User: The target is a bacterial DUF2771 family protein.

Target sequence: MVIAAAAALTLTACEKPAPGVSVFAGTTTKFQEAICWAFDSPALEPGDCAQSLIAEASTGDNVPRIPVVPGETIGISVDPVVADSGWSPVIGQQRLVSTPLETTYYRFTYPDLQEIPPDGVLLQVVAGRGDAAKGIWVFRLERS

Starting binder sequence: HNRAAMERQLRIYKIMAQIMKLVFNIFRDAENGGQQSGGTGDDDDAADAADDAIDVAALSPSARRWFAMYRKFKRKYKRLKRRLQ

Predicted starting complex, target first:
Amino acid sequence: MVIAAAAALTLTACEKPAPGVSVFAGTTTKFQEAICWAFDSPALEPGDCAQSLIAEASTGDNVPRIPVVPGETIGISVDPVVADSGWSPVIGQQRLVSTPLETTYYRFTYPDLQEIPPDGVLLQVVAGRGDAAKGIWVFRLERS
Amino acid sequence: HNRAAMERQLRIYKIMAQIMKLVFNIFRDAENGGQQSGGTGDDDDAADAADDAIDVAALSPSARRWFAMYRKFKRKYKRLKRRLQ
Repeated sequence: MVIAAAAALTLTACEKPAPGVSVFAGTTTKFQEAICWAFDSPALEPGDCAQSLIAEASTGDNVPRIPVVPGETIGISVDPVVADSGWSPVIGQQRLVSTPLETTYYRFTYPDLQEIPPDGVLLQVVAGRGDAAKGIWVFRLERS
Repeated sequence: HNRAAMERQLRIYKIMAQIMKLVFNIFRDAENGGQQSGGTGDDDDAADAADDAIDVAALSPSARRWFAMYRKFKRKYKRLKRRLQ
């Protein structure tokens, strides 16, 4: 009985979920736990993040897709620990904000979805400040 | 034969390179206090020339690690794309 109790404790300590981000557009809501999150260190290592992404991509369409119509407001909601770390929403190669957000949500309208390629554009959330990335989430915005 | 698997792997390498490059650009922009050219093309010669012009020794340790990983997956992407034509 003692051995079984010890094993149960070790299992629960190893399975803490990564923080989540939700993206809203119209009636669509998509949730994702971080592809990469620095649980026990001040910053991510790129290699660890690469392994996590390969594992998720091997199961097919792992990037949540969000259909967007022109003029629609897109909302991003983040867990409190993400807000505490600071975070930046990025579309394509453009950050939406000049400094990391510390709120639990952010809303925007993408001004020219007509110029997005037919296969969509990535919406990324990068947690962290300065030269330290703590977490990464990836969604795909596509035209409805 | 395994064309479908190779096409999946190509998409993986492309997404990985895009993520690594965006993280690198976020750190680089924060270090410079302003906007920097991050490149707009995914796999053209202009983007390669801009990447080659980056002074790696001037990057912070964090930016350098993310840039190195970006270059690794960009090379894997280009090699595999050539095999698929």

Reply: Every structure and outcome here is a model's prediction, not an experimental measurement.

User: Would you keep or drop a candidate with D29N in the binder's first helix?

Reply: Drop it; predicted binding suffers. The binder's Asp29 forms a salt bridge with the target's Arg95, and with Asn there the binder cannot be placed reliably. Asn is similar in size but neutral, so the lost charge is the likely cause. The starting design remains the baseline.

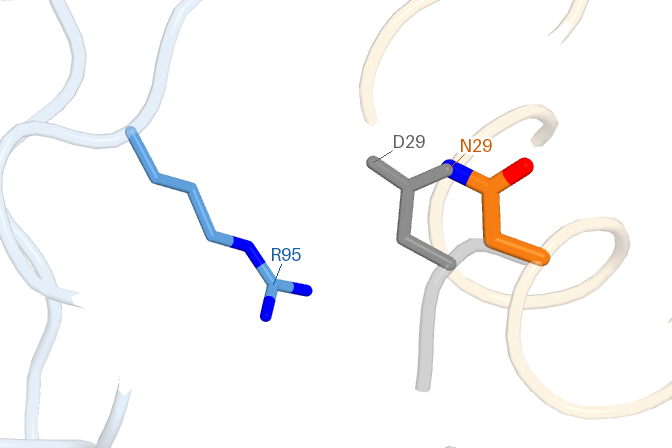
D29N beside the target's Arg95, with the old side chain in gray, the new one in orange and the target in blue. In every panel, a dashed line is a polar contact in that particular model; the text follows the consensus of the predictions, so the two can differ.

User: Would R65K, in the third helix, strengthen the binder's modelled grip?

Reply: No, predicted binding stays roughly where it is. Like Arg, Lys forms a salt bridge with the target's Glu45 and rests against its Pro46. One long, positive side chain seems to stand in for the other, and the baseline keeps Arg65.

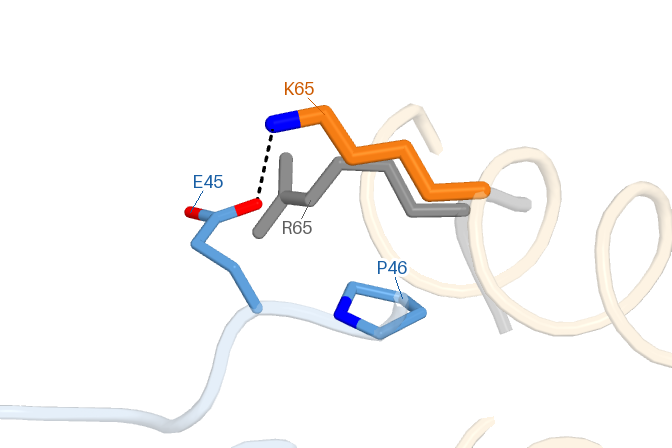
R65K with the target's Glu45 and Pro46.

User: With I12Q in the first helix, is predicted binding tightened or loosened?

Reply: Seemingly neither. The binder's Ile12 lies against the target's Ala57. Gln keeps that contact and adds a hydrogen bond to the same residue's backbone, which may only repay the cost of taking the amide away from water. Ile12 stays.

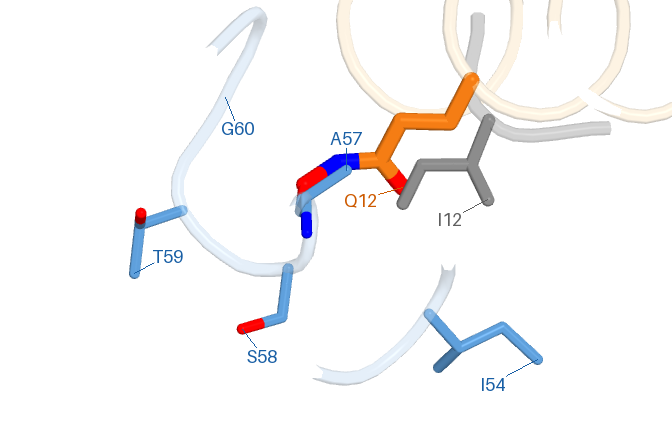
I12Q with the target's Ile54, Ala57, Ser58, Thr59 and Gly60.

User: Label R65E as a predicted gain, loss or neutral for binding.

Reply: Neutral. Reversing the charge removes the salt bridge and leaves the binder's Glu65 near the target's equally negative Glu45. That looks unfavorable, so the unchanged result suggests this salt bridge contributes little. The baseline is unchanged.

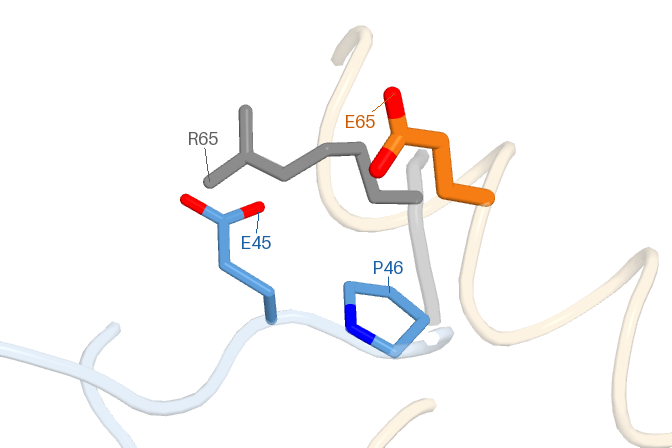
R65E alongside the target's Glu45 and Pro46.

User: Would you keep or drop I19L, in the first helix?

Reply: Drop it; binding is expected to suffer. The binder's Ile19 nestles against the target's Leu53, Ile136 and Val138, whereas the Leu candidate has no dependable bound arrangement. Leu is just as large and also hydrophobic, so the patch may prefer the shape of Ile, which branches closer to the backbone.

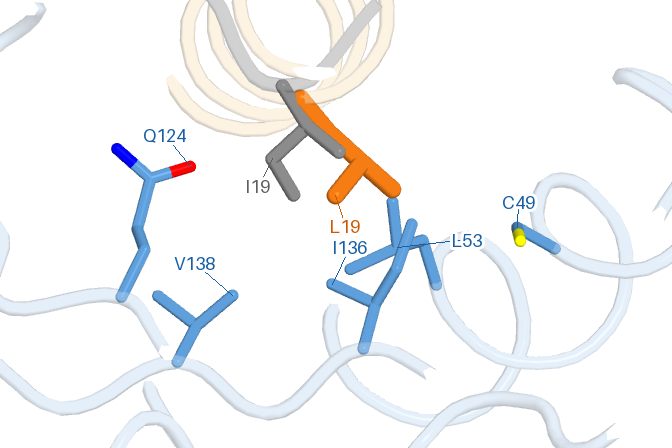
I19L among the target's Cys49, Leu53, Gln124, Ile136 and Val138.

User: Would W66V, in the third helix, strengthen the predicted grip?

Reply: No, it greatly weakens the modelled grip. The binder's Trp66 spreads its rings across the target's Leu44, Pro46 and Ile136. With Val, the binder's position becomes uncertain. Val is nonpolar too, but probably much too short to span that surface.

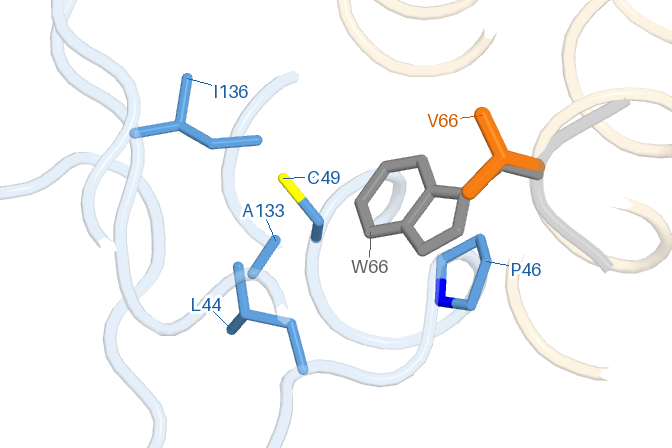
The W66V candidate laid onto the baseline's pose, with the target's Leu44, Pro46, Cys49, Ala133 and Ile136.

User: With W66E instead, is computed binding tightened or loosened?

Reply: Greatly loosened, by the look of the prediction. No trustworthy complex emerges, so there are no new contacts to read. Glu gives up the broad aromatic face and would bring a charge to the target's nonpolar Leu44, Pro46 and Ile136, presumably a poor match.

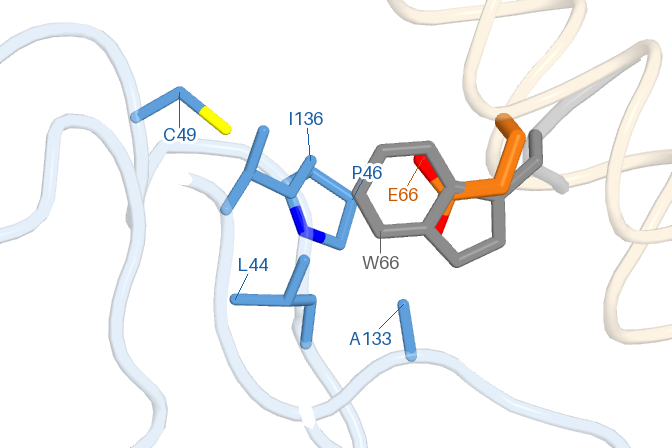
W66E with the target's Leu44, Pro46, Cys49, Ala133 and Ile136.

User: Is I19H a gain, a loss or neutral for predicted binding?

Reply: A loss. The hydrophobic contacts of the binder's Ile19 with the target's Leu53, Ile136 and Val138 give way to an uncertain placement. His is flat and more polar. Taken with the Leu result, this suggests the site is selective about shape as well as nonpolar character.

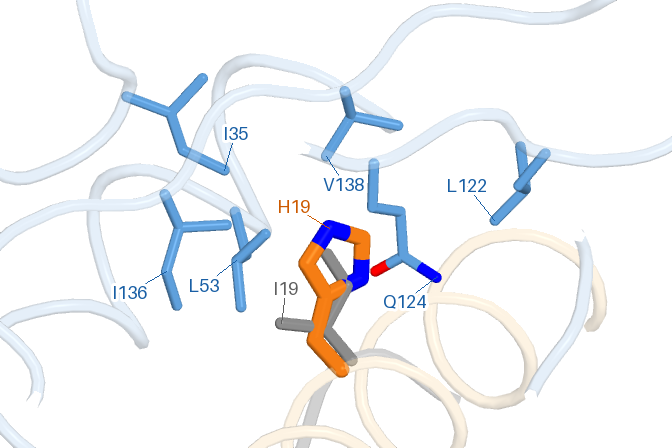
I19H among the target's Ile35, Leu53, Leu122, Gln124, Ile136 and Val138.

User: Would you keep or drop F27I, in the first helix?

Reply: Keep it; predicted binding improves greatly. The binder's Phe27 lies along the target's loop from Gly130 to Ala133, while Ile only grazes Asp131 in that loop. The binder's Ala30 now meets the target's Asp131, and the binder's Glu31 comes near it despite their like charges.

These contacts do not readily explain so large a gain. Perhaps removing the bulky ring lets the helix settle more comfortably. The F27I candidate becomes the baseline.

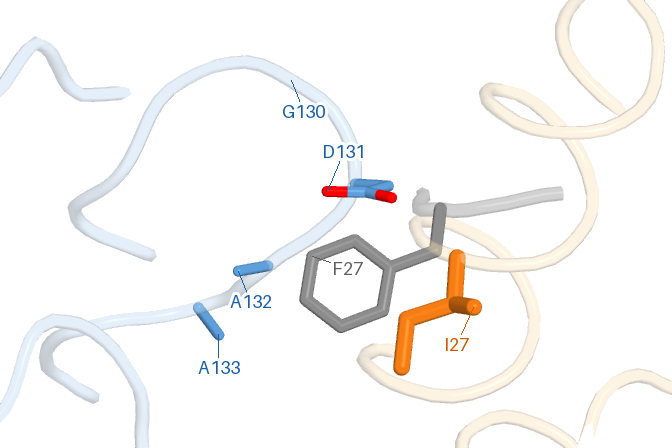
F27I beside the target's Gly130, Asp131, Ala132 and Ala133.

User: Would adding L22N, in the same helix, strengthen the modelled grip?

Reply: Yes, it strengthens predicted binding. The binder's Leu22 touches the target's Val90 and Gln124 and makes a backbone hydrogen bond to its Gln93. Asn still touches Val90, but hydrogen bonds to Gln124 and the backbone of the target's Gly92. A small amide seems to suit this partly polar spot.

Nearby, the binder's Gln18 shifts its hydrogen bond from the target's Gln93 to Gly92, and the binder's Ile19 reaches the target's Leu122. The binder's Met20 and Val23 lose touch with the target's Pro46 and Ala133, respectively. The baseline now carries F27I and L22N.

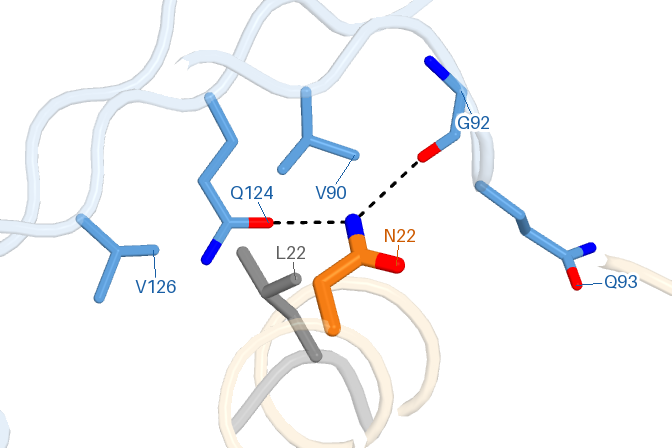
L22N with the target's Val90, Gly92, Gln93, Gln124 and Val126.

User: With Q36G, in a binder loop, is predicted binding tightened or loosened?

Reply: Apparently neither. The binder's Gln36 leans on the target's Arg95, while Gly, having no side chain, makes no lasting contact. That loop contact seems dispensable, though the baseline retains Gln36.

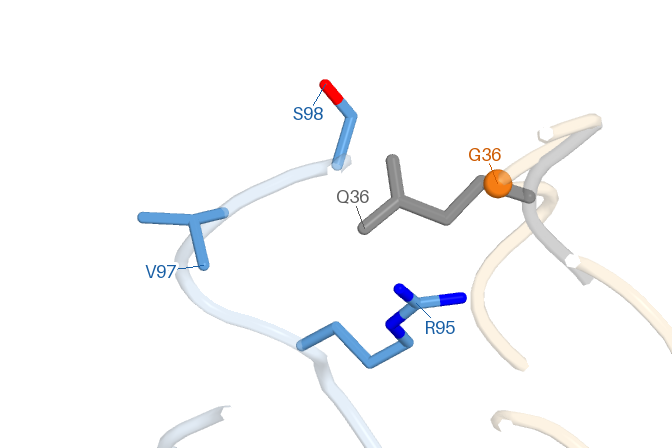
Q36G near the target's Arg95, Val97 and Ser98.

User: Label W66L as a gain, loss or neutral for modelled binding.

Reply: Loss. In this baseline, Trp66 reaches the target's Leu44, Pro46, Cys49, Ala133 and Ile136, and Leu retains only Pro46. The binder's Ser62 also lets go of the target's Asp131, and its Met69 leaves the target's Ala50. New contacts from the binder's Ile27 to the target's Ala132 and Ala133 apparently fail to compensate. As with Val, being hydrophobic seems insufficient without the breadth of Trp.

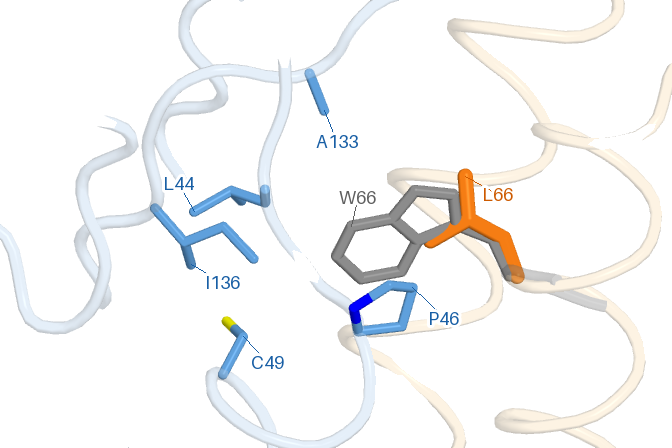
W66L with the target's Leu44, Pro46, Cys49, Ala133 and Ile136.

User: Would you keep the I27P candidate or drop it?

Reply: Drop it; computed binding suffers. The baseline's Ile27 rests on the target's Asp131, but Pro finds no steady partner. The binder's Val23 loses the target's Val126, and its Ile26 loses the target's Arg95, although hydrogen bonds to the target's Arg95 and Asp131 form elsewhere. Pro lacks the backbone amide hydrogen that holds a helix together, so it may distort this stretch.

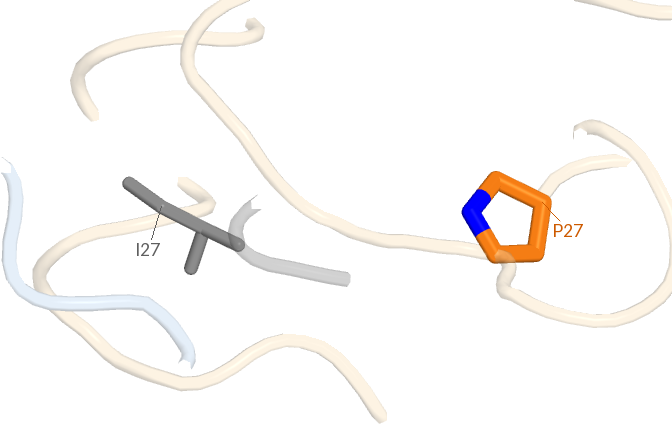
I27P, with the baseline binder laid onto the candidate's pose.

User: Would M16R, in the first helix, strengthen the predicted grip?

Reply: No, binding is expected to stay about level. The binder's Met16 sits against the target's Ala50, Leu53 and Ile54. Arg still touches Ile54, and hydrogen bonds to the target's Thr59 and the backbones of Leu53 and Ile54. The binder's Arg11 gains a salt bridge with the target's Asp61, while the binder's Ile12, Gln18 and Ile19 lose some packing. Polar gains may offset those losses, and Met16 stays.

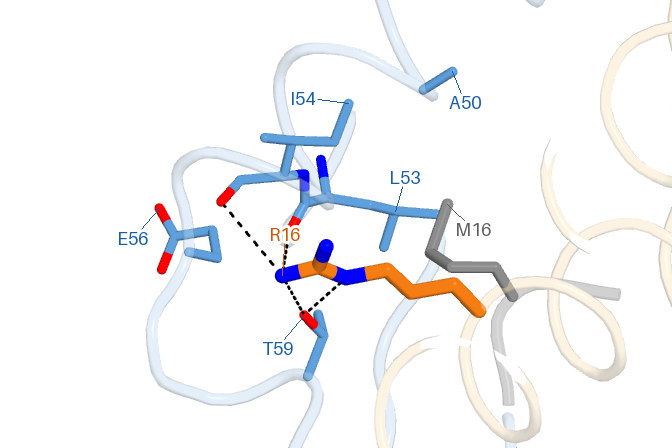
M16R with the target's Ala50, Leu53, Ile54, Glu56 and Thr59.

User: Does E31N, also in the first helix, tighten or loosen modelled binding?

Reply: Seemingly neither. The binder's Glu31 sits against the target's Asp131, negative beside negative. Asn replaces that pairing with a hydrogen bond, and the binder's Ser60 also bonds to Asp131. The chemistry looks friendlier, but water may already soften the repulsion. The replacement is not carried forward.

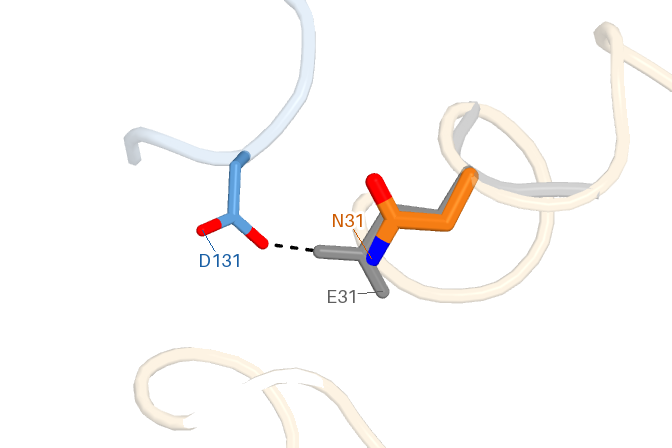
E31N beside the target's Asp131.

User: Is G39N, in a binder loop, a predicted gain, loss or neutral?

Reply: Neutral. The binder's Gly39 only brushes the target's Gln93, and Asn is similarly faint against the target's Gln93 and Gln94. Such glancing contact probably adds little, and the baseline keeps Gly39.

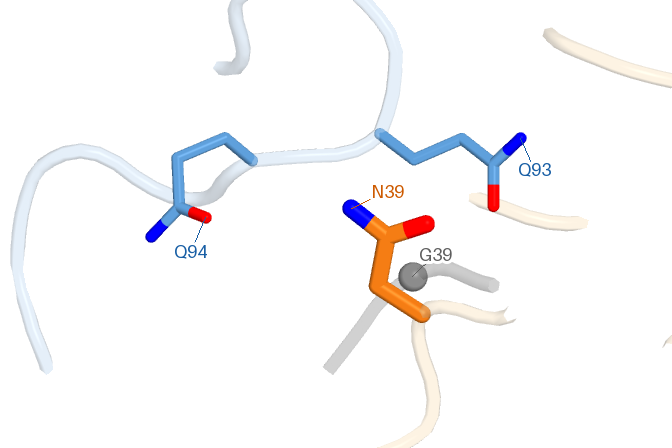
G39N near the target's Gln93 and Gln94.

User: Would you keep or drop S62Y, in the third helix?

Reply: Either way; predicted binding hardly shifts. The binder's Ser62 hydrogen bonds to the backbone of the target's Asp131. The larger Tyr instead lies against the target's Ala43 and Ala132 and bonds to the backbones of its Leu44 and Ala133. The binder's Arg65 regains its salt bridge to the target's Glu45, absent in this baseline, but the binder's Ile27, Trp66 and Met69 lose contacts. It looks like an even trade, and Ser62 stays.

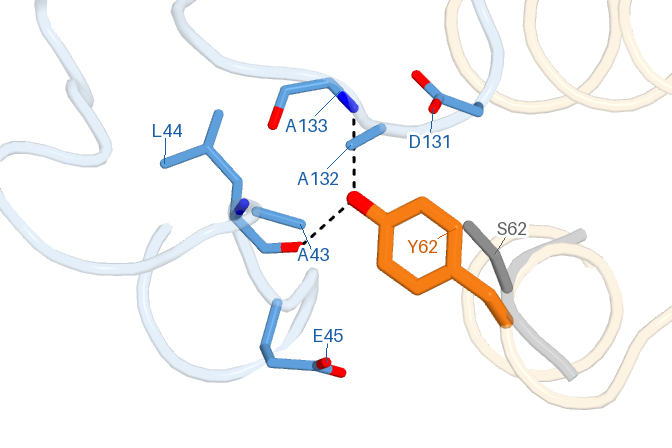
S62Y with the target's Ala43, Leu44, Glu45, Asp131, Ala132 and Ala133.

User: Would G39Q strengthen the computed grip?

Reply: No, predicted binding is much the same. Where Gly skims the target's Gln93, the longer Gln makes a hydrogen bond to the target's Gln94. Holding a flexible loop in place may cost about what that bond returns. The baseline is unchanged.

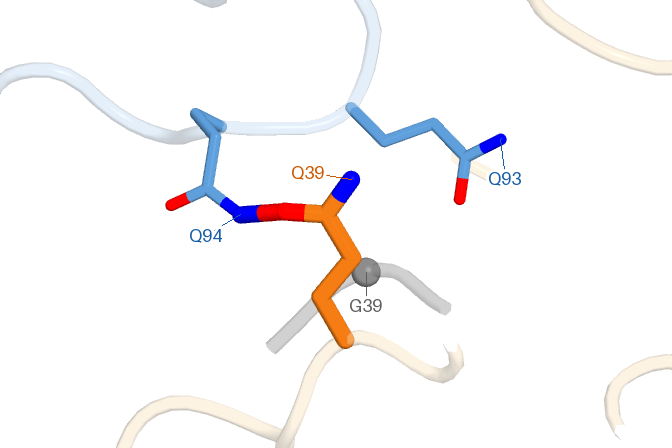
G39Q with the target's Gln93 and Gln94.

User: With E31R, is predicted binding tightened or loosened?

Reply: Neither, by the look of it. Arg turns the like-charge pairing with the target's Asp131 into a salt bridge, and the binder's Ser60 gains a hydrogen bond to the same residue. Negative, neutral and positive side chains all fare alike here, suggesting that this charge matters little. The baseline keeps Glu31.

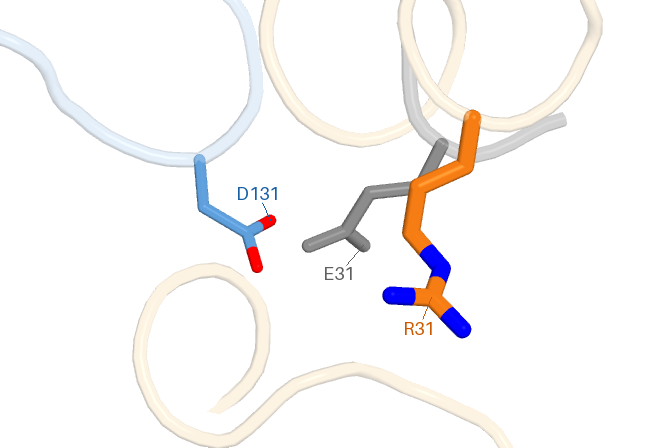
E31R beside the target's Asp131.

User: Which design comes out best overall?

Reply: The candidate carrying F27I and L22N, which is predicted to bind far better than the starting design and has a confidently modelled interface.

Its sequence: HNRAAMERQLRIYKIMAQIMKNVFNIIRDAENGGQQSGGTGDDDDAADAADDAIDVAALSPSARRWFAMYRKFKRKYKRLKRRLQ

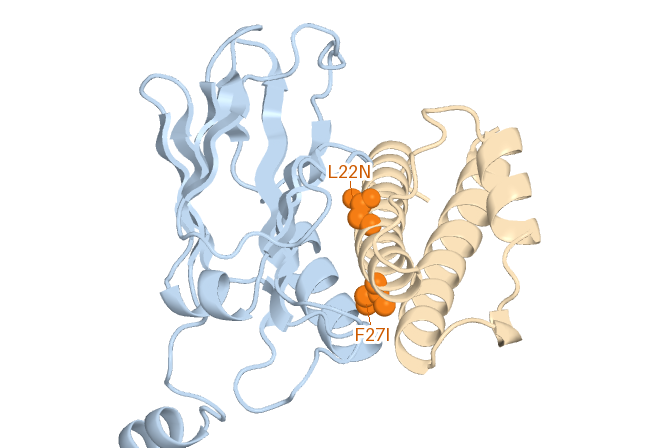
The whole final complex, with the target in pale blue, the binder in pale orange and the side chains from L22N and F27I as orange spheres.

User: What does this target want from a binder?

Reply: The predictions favor a closely fitted hydrophobic center presented by the binder's first and third helices. They prefer broad, aromatic Trp at binder position 66, against the target's Leu44, Pro46 and Ile136, and Ile at position 19, against the target's Leu53, Ile136 and Val138. The binder's Met20, Val23, Ile26, Met69 and Phe73 add packing, though no replacement tests them.

Around that center, they favor Ile over Phe or Pro at binder position 27, a small amide at 22 to hydrogen bond with the target's Gly92 and Gln124, and a negative Asp at 29 to pair with the target's Arg95. Binder positions 12, 16, 31, 36, 39, 62 and 65 tolerate the replacements tried, and new hydrogen bonds or salt bridges there bring no clear predicted benefit.

The predictions argue against a smaller or charged side chain at binder position 66, reshaping 19 even to Leu, neutralizing 29, and putting Pro into the helix at 27.